# Fitting a nanobody to an acidic, aromatic surface

How can one binder satisfy both carboxylates and aromatic rings? Carboxylates need water or polar partners, whereas rings generally favor close nonpolar contact. Both occur at this site on the Activator of Hsp90 ATPase homologue 1/2-like C-terminal domain-containing protein from Acidimicrobiia.

Target sequence: MHDDQNGEVTESNGRRVLRFVRRFPAAPTEVWSAITEPERMARWAYPGTIELRVGGAVRFDYGEQGEGNGVVLACVEHSLLEYEWGEGSDQWHIRYELVDDGEGGTVLTFDHFLPDPSNAEFAAGWHWHLERLGEIVVGRETADVQSDDRFLALMEMYSSR

Starting nanobody: EVQLAESGGGLVEPGGSLRLSCAASGRNIRIYRMGWGRQAPGKQRELVATISYKGTTNYVDSVKGRFTISRDNAKNTVYLQMNSLKPEDTAVYYCNARPLSYLVQFRDSWGQGTQVTVSS

The predicted pose of the binder on its target:
Amino acid sequence: MHDDQNGEVTESNGRRVLRFVRRFPAAPTEVWSAITEPERMARWAYPGTIELRVGGAVRFDYGEQGEGNGVVLACVEHSLLEYEWGEGSDQWHIRYELVDDGEGGTVLTFDHFLPDPSNAEFAAGWHWHLERLGEIVVGRETADVQSDDRFLALMEMYSSR
Amino acid sequence: EVQLAESGGGLVEPGGSLRLSCAASGRNIRIYRMGWGRQAPGKQRELVATISYKGTTNYVDSVKGRFTISRDNAKNTVYLQMNSLKPEDTAVYYCNARPLSYLVQFRDSWGQGTQVTVSS
């Protein structure tokens, strides 16, 4: 089955970026809640907290392995969230842009700037996570066992380019 | 959430061989980069061998040619074959797992370790 939701490497403000464009049948307020509230964010991505203001702290909980720390670079409620975390070669930088589609839904533009946007593993990983976000925003659960097979299929797809 | 249990350590003479096993549970290792680290007394833990989800291996120079890492995804197990052992290889050996599908900010999982002693 073909999927218009595939990530593509492009440019944003003169910088290479892995970009996904996703449409969700949920309002921007609902999508915002899913990407910012710790308990919701943990269900599709990662456990942590984000202080929702420019310069706000980003903290991810790695359990016994410690924590990731970062900072919010841009924050416009229900519309824009951009942040970075980590350091050196382990630095991550992502951006969410939410636009009301005029039909009760949201168009999300998700950008991954760091690490290397052309790495197939990151494309497969974000593709997989954004599928799970789509389930969470409409109140559905996700199944871990099917997720592993799905992730490996995505790895194969992105690696074959 | 992956749980790792090492076995196969022991006492061996220089030049001898040991095979370490790492049994994983909680998640299947298909989506993990797996590895072995070691920590000698008074030293920091070092990752000495890794194997990607596709089976690509990497080794530090001090063990290259003597150690072989392998994986059996069906048995959810990773192995370290250690040949031509030297007293310098004496350490606690730890199994390591890094998820591929998890967000890249997740850190490695480590087992509790198995002692390898090479006595001359």

All structures and binding outcomes here are computed, not measured. Each mutant is compared with the parent, the best design so far. Numbering runs sequentially along each chain, without an antibody scheme. Residues belong to the nanobody unless marked as the target's.

Initially, R27 and R30 in the first binding loop, CDR1, form salt bridges with target D148 and D149. Y53 in CDR2 rests on target L152 and M155, while CDR3 reaches target Y46, Y62 and F151, among others.

## S101Q, V104R, Q105P

These CDR3 replacements are expected to help, and the mutant becomes the parent. Q105 only grazed target Y62 and W92, whereas P105 sits against target Q65. Position 101 remains in light contact, and 104 still lacks a steady partner. Proline restricts the backbone and may steady the loop, though its effect is not isolated.

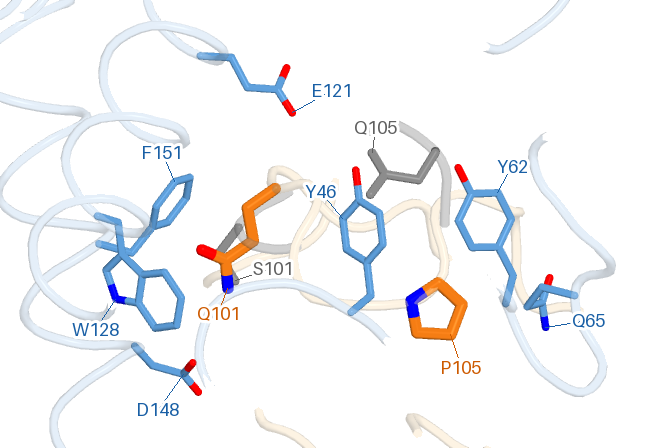
S101Q and Q105P near target Q65, E121 and F151, with old side chains gray, new ones orange and target residues blue. Throughout, dashed lines are the polar contacts of just the one model drawn; a bond that most other predictions lack is treated as absent in the text.

## K54Q, Q101A, Y102R, L103G

This mutant is predicted to impair binding. Neutral Q54 loses lysine's salt bridge to target E156, and P105 leaves target Q65. These losses may outweigh the gains: A101 meets target E121 and F122, and R102 pairs with target D148. Glycine at 103 could also loosen the loop.

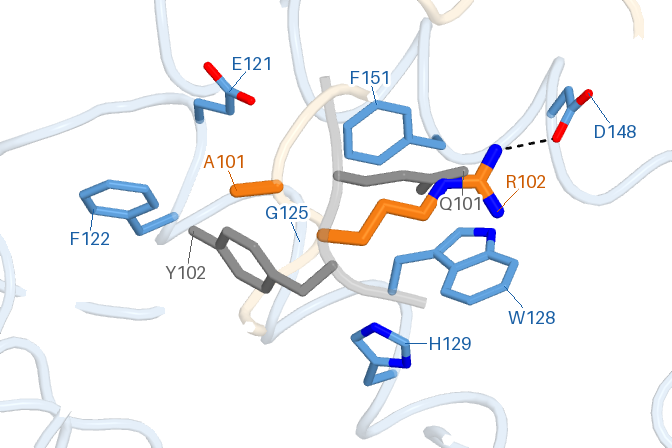
Y102R and Q101A with target E121, F122, H129 and D148.

## I31V, R33E, Y53W, L103S

Superior by the score, this mutant is carried forward. The larger ring of W53 keeps target L152 and M155 and adds target E156. Where the parent's L103 only brushed target Y46, S103 hydrogen-bonds to it and lies against target W126. Either gain could contribute. V31 preserves isoleucine's contacts, and position 33 remains without a steady partner.

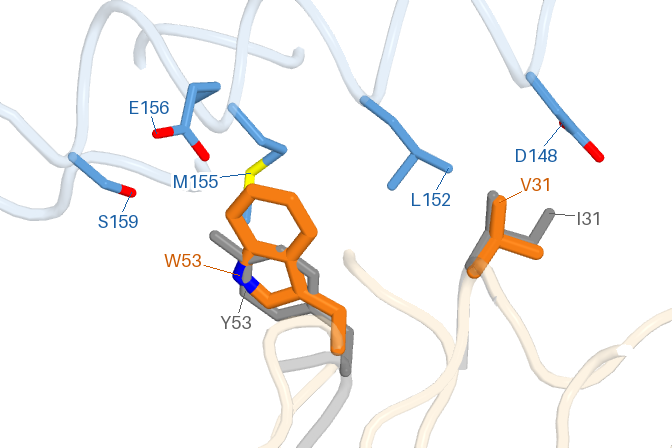
Y53W and I31V beside target D148, L152, M155 and E156.

## R27F, L100I, Y102F, R104N

A much weaker binder is expected here. F27 cannot keep arginine's salt bridge to target D148. F102, lacking tyrosine's hydroxyl, loses a hydrogen bond to the same carboxylate and moves to target Y46, which N104 no longer touches. I100 retains leucine's partners. Depriving one acidic residue of two polar partners is plausibly costly.

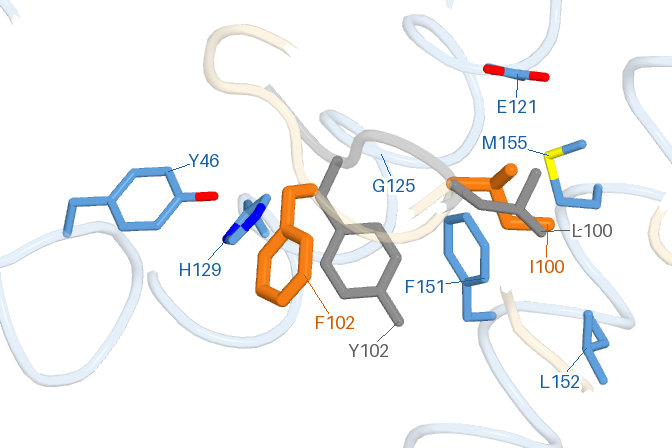
Y102F and L100I among target Y46, E121, H129 and F151.

## W53Y, L100K, S103F

The combination is predicted to be severely damaging. The complex cannot be modelled reliably, so new contacts offer no explanation. In the parent's arrangement, K100 would bring a charge beside nonpolar target F151 and M155, and F103 would put a bulky ring where serine bonds to target Y46.

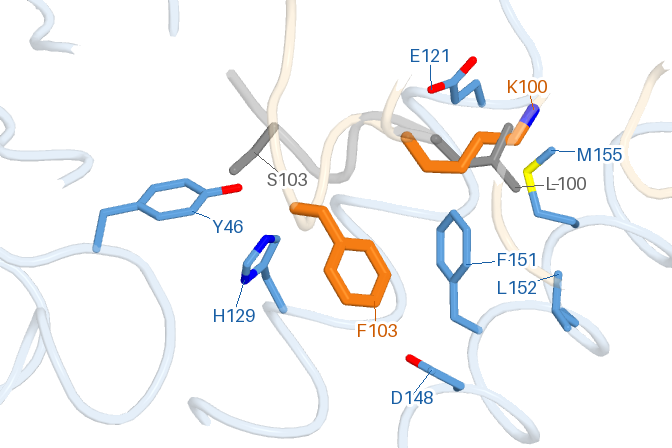
S103F and L100K laid onto the parent's pose, near target Y46, F151 and M155.

## T56I, Q101P, Y102R, F106T

These replacements are predicted to be tolerated, with no clear gain, so the parent stays. R102 keeps much of tyrosine's packing and exchanges its hydrogen bond to target D148 for a salt bridge. P101 touches target E121 and F122 but loses a backbone hydrogen bond. T106 loosens contact with target Q65, and I56 stays off the interface. Gains and losses may cancel.

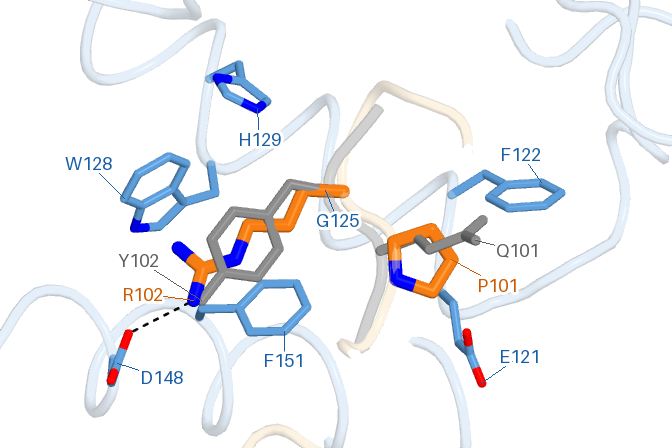
Y102R and Q101P alongside target E121, F122, W128 and D148.

## R30I, R104L, R107I

Exchanging these arginines for hydrophobic residues is expected to hurt greatly. I30 still touches target L152 but loses the salt bridge to target D149. The nanobody shifts, placing L104 against target Y46 and P47, and I107 against target Y62 and Q65. The added packing apparently cannot repay the removal of positive charge facing an acidic surface.

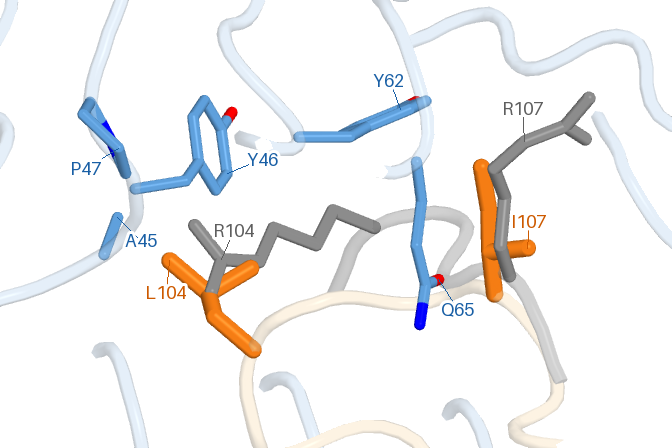
R104L and R107I near target Y46, P47, Y62 and Q65, with the parent laid onto the new pose.

## V31D, P105N, R107Y

By the score, this mutant is far inferior. V31 lay against target D148 and L152, whereas D31 hydrogen-bonds to target S147 in a shifted pose, and R27 loses its salt bridge. Repulsion between carboxylates is a plausible cause. Y107 settles against target Q65, but N105 gives up proline's light aromatic contacts.

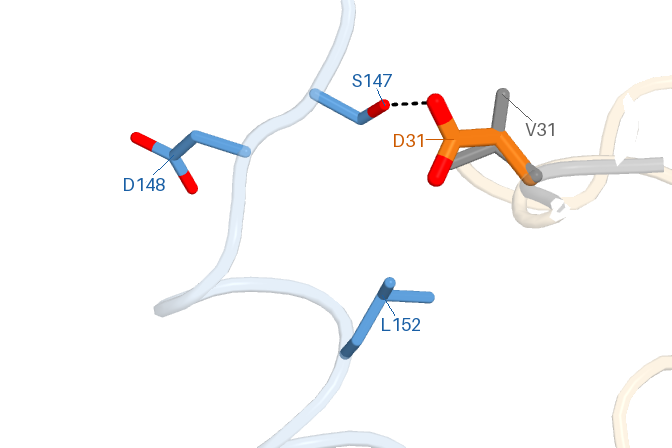
V31D beside target S147, D148 and L152.

## L100Q, Y102F, S103N

This set is predicted to impair binding sharply. Polar Q100 only skims target E121, F151 and M155, where leucine fitted closely. F102 finds other packing but loses the hydrogen bond to target D148, and N103 loses serine's bond to target Y46. Any of these losses could contribute.

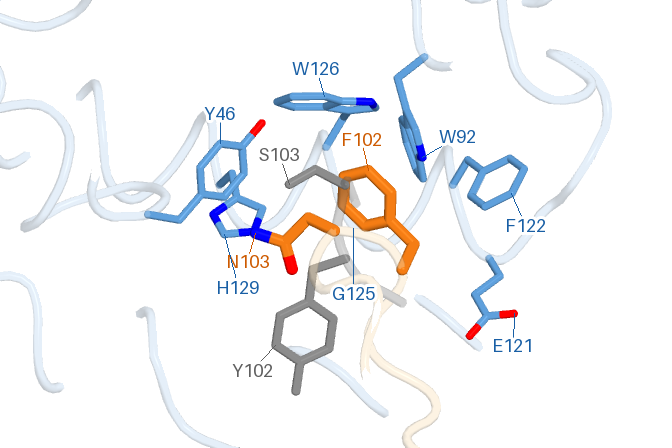
Y102F and S103N with target Y46, W92, W126 and H129.

## P99D, Y102V, F106S

This mutant is expected to be a much stronger binder and becomes the parent. F106 leaned on target Q65, whereas S106 meets target Y62 and makes backbone hydrogen bonds to target Q65 and D90. D99 has no steady partner, and V102 surrenders nearly all of tyrosine's contacts, so these are dispensable in this setting.

Elsewhere, V31 gains target F151 and Q101 gains target W128. CDR3 may have settled into a better fit, despite E33 now lying near the like-charged target E121.

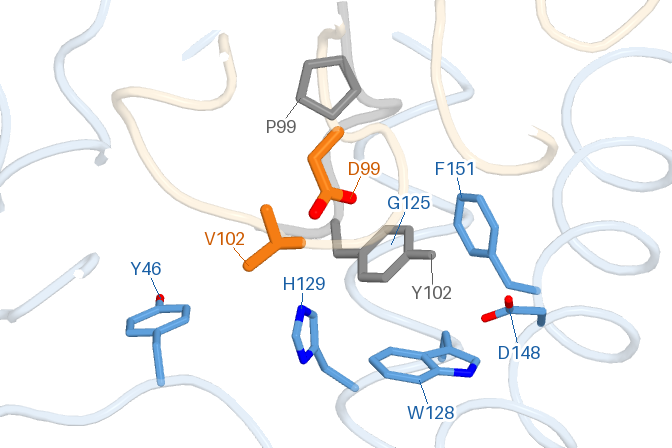
Y102V and P99D with target W128, H129, D148 and F151.

## L100F, R104Y, S109T

Predicted binding is heavily impaired. R104 lay against target Y46 and Y62 and hydrogen-bonded to target Q65, while Y104 makes only glancing contacts. F100 loses target F151, and T109 loses serine's bond to target Q65. Adding rings near an aromatic surface does not guarantee packing.

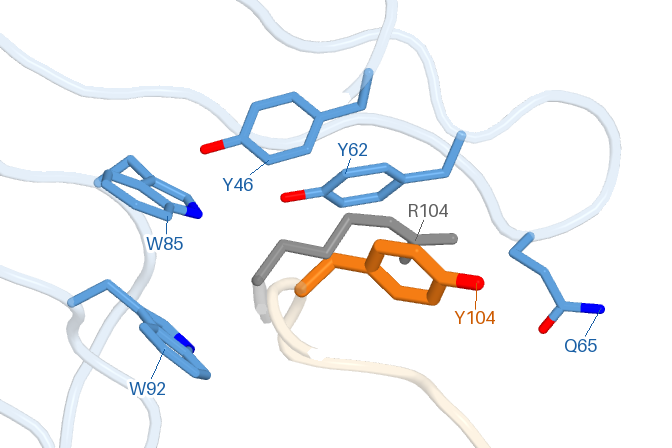
R104Y near target Y46, Y62 and Q65.

## W53Y, P105D, S106N, D108Q

These replacements are expected to hurt badly. The parent's P105 nestles against target W85, G86 and W92, a largely nonpolar patch that charged D105 leaves. The backbone hydrogen bonds at 106 and 108 vanish, suggesting an altered loop shape. The smaller Y53 also loses target E156.

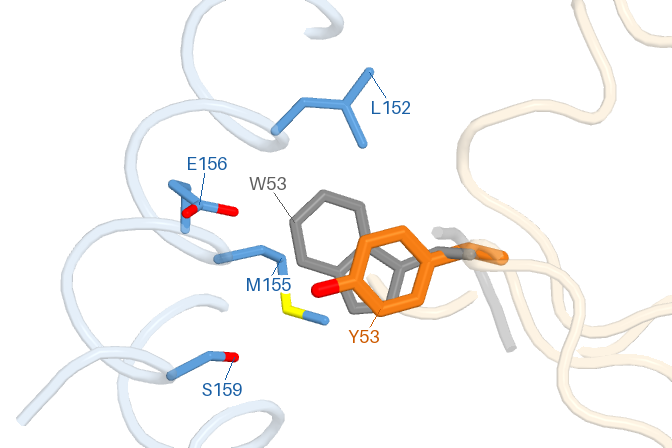
W53Y beside target L152, M155 and E156.

## R30L, V31R, S103M, R104I

The result is far inferior by the score. R31 gains a salt bridge to target D148, but those at 27 and 30 disappear. M103 reaches target F60 and W85 while trading away serine's hydrogen bonds for others, and I104 loses the bond to target Q65. The new contacts seem a poor substitute for the old polar network.

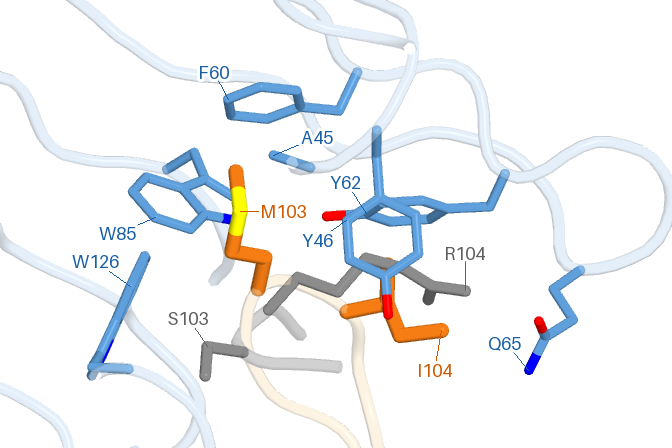
S103M and R104I among target Y46, F60, Y62 and W85.

## V102R, S103G, R104F

Together these are predicted to be very damaging. F104 contacts several target aromatics, and R102 engages target H129. However, G103 loses serine's hydrogen bonds to target Y46, W126 and H129, and F104 cannot keep arginine's bond to target Q65. Lost bonds and glycine's flexibility may outweigh the packing.

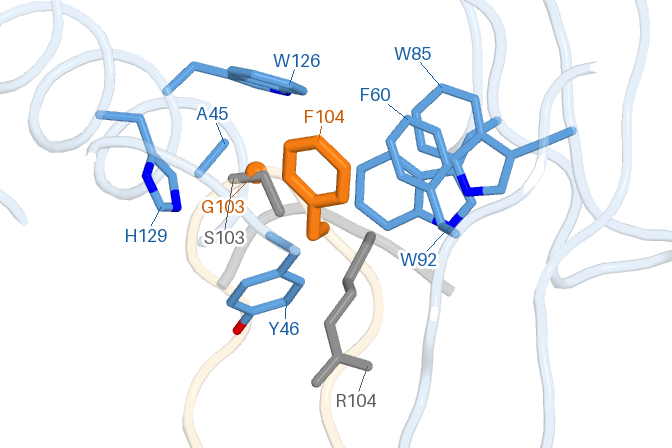
R104F and S103G with target Y46, W85, W126 and H129.

## P105I, S106V, R107S, S109Y

Expected binding is much weaker. I105 touches several target rings, but V106 loses the backbone bonds to target Q65 and D90, and S107 loses the salt bridge to target E121. Y109 swaps a hydrogen bond for packing. Even unchanged S103 loses bonds, suggesting that the disturbance spreads along the loop.

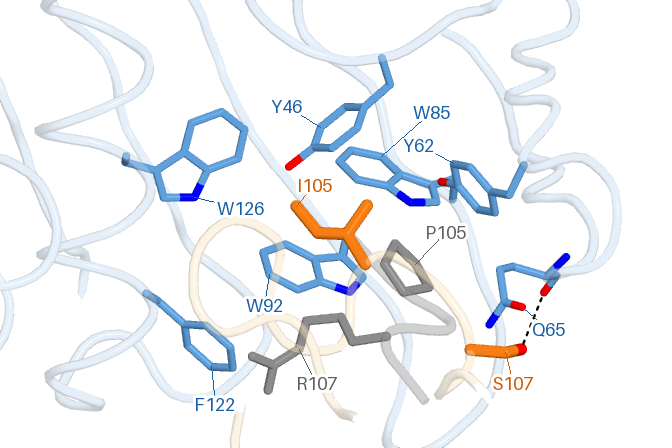
P105I and R107S near target Y62, Q65, W85 and W92.

## R30N, S103E, S106V

This mutant is inferior by the score. N30 loses the salt bridge to target D149, and R27 loses its own. E103 keeps the backbone bond to target Y46 but not serine's other hydrogen bonds, while V106 drops the bond to target Q65. A more negative binder probably suits this acidic site less well.

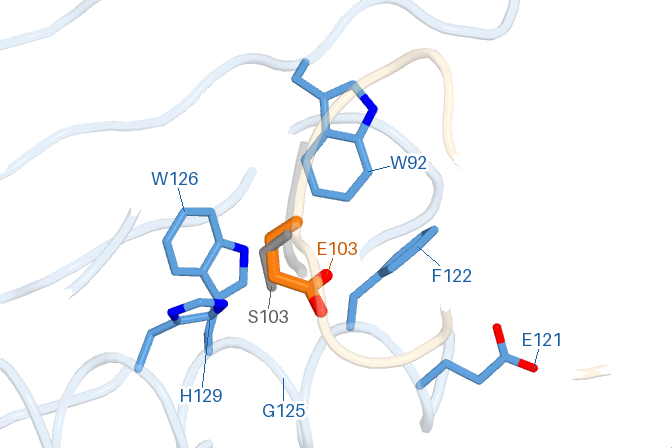
S103E among target W92, F122, G125 and W126.

## L100I, P105A, D108Y

These replacements are predicted to impair binding greatly. I100 keeps leucine's partners and adds target M155, and Y108 retains the backbone bond to target Q65. Suspicion therefore falls on A105, which leaves target W85, G86 and W92 for target Y62, although its effect is not isolated.

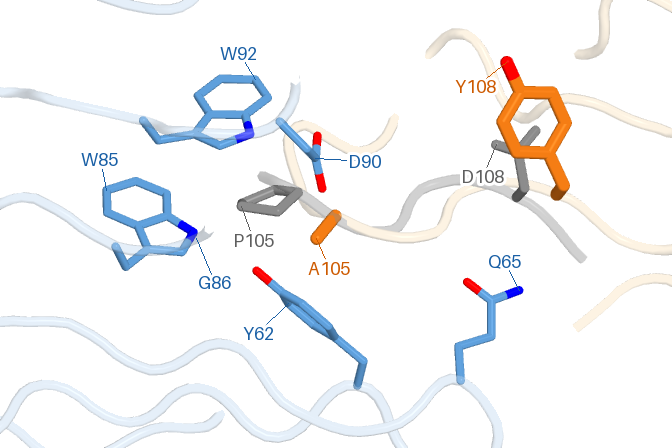
P105A and D108Y with target Y62, Q65, W85 and W92.

## V31T, S103D, P105R, S106K

A far weaker binder is expected. T31 preserves valine's contacts, but D103 has no steady partner, R105 leaves the target tryptophans, and K106 loses serine's backbone bonds. Charged groups are costly to remove from water, which may explain their poor fit here.

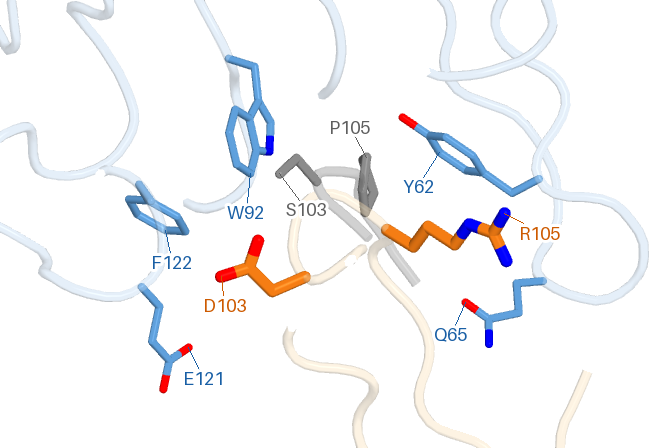
S103D and P105R near target Y62, W92 and F122, with the parent laid onto the new pose.

## What this target wants from a binder

The best design carries I31V, R33E, Y53W, P99D, S101Q, Y102V, L103S, V104R, Q105P and F106S, and is expected to bind much more strongly than the start.

Final sequence: EVQLAESGGGLVEPGGSLRLSCAASGRNIRVYEMGWGRQAPGKQRELVATISWKGTTNYVDSVKGRFTISRDNAKNTVYLQMNSLKPEDTAVYYCNARDLQVSRPSRDSWGQGTQVTVSS

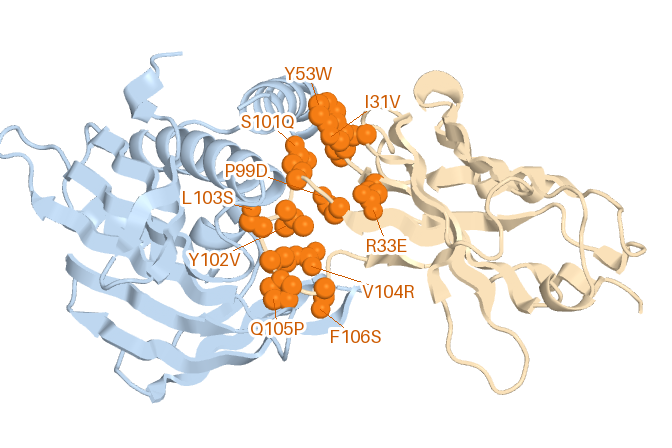
The final complex, with the target pale blue, the binder pale orange and side chains that differ from the start as orange spheres.

The predictions favor positive partners for the target's acids: R27 for target D148, R30 for target D149, K54 for target E156, and R98 and R107 for target E121. They also favor nonpolar packing by V31, W53 and L100 along the helix bearing target F151, L152 and M155.

In CDR3, they favor small, hydrogen-bonded serines at 103 and 106, arginine at 104 against the target tyrosines, and proline at 105 against the target tryptophans. Q101 bonds to target H129 and D148, and residues 106 to 109 bond to target Q65.

The predictions disfavor removing CDR1's arginines, putting bulk or charge at 103, replacing L100 or P105, and trading hydrogen bonds for more hydrophobic contact. Because the replacements come in groups, each preference at a single position remains an inference.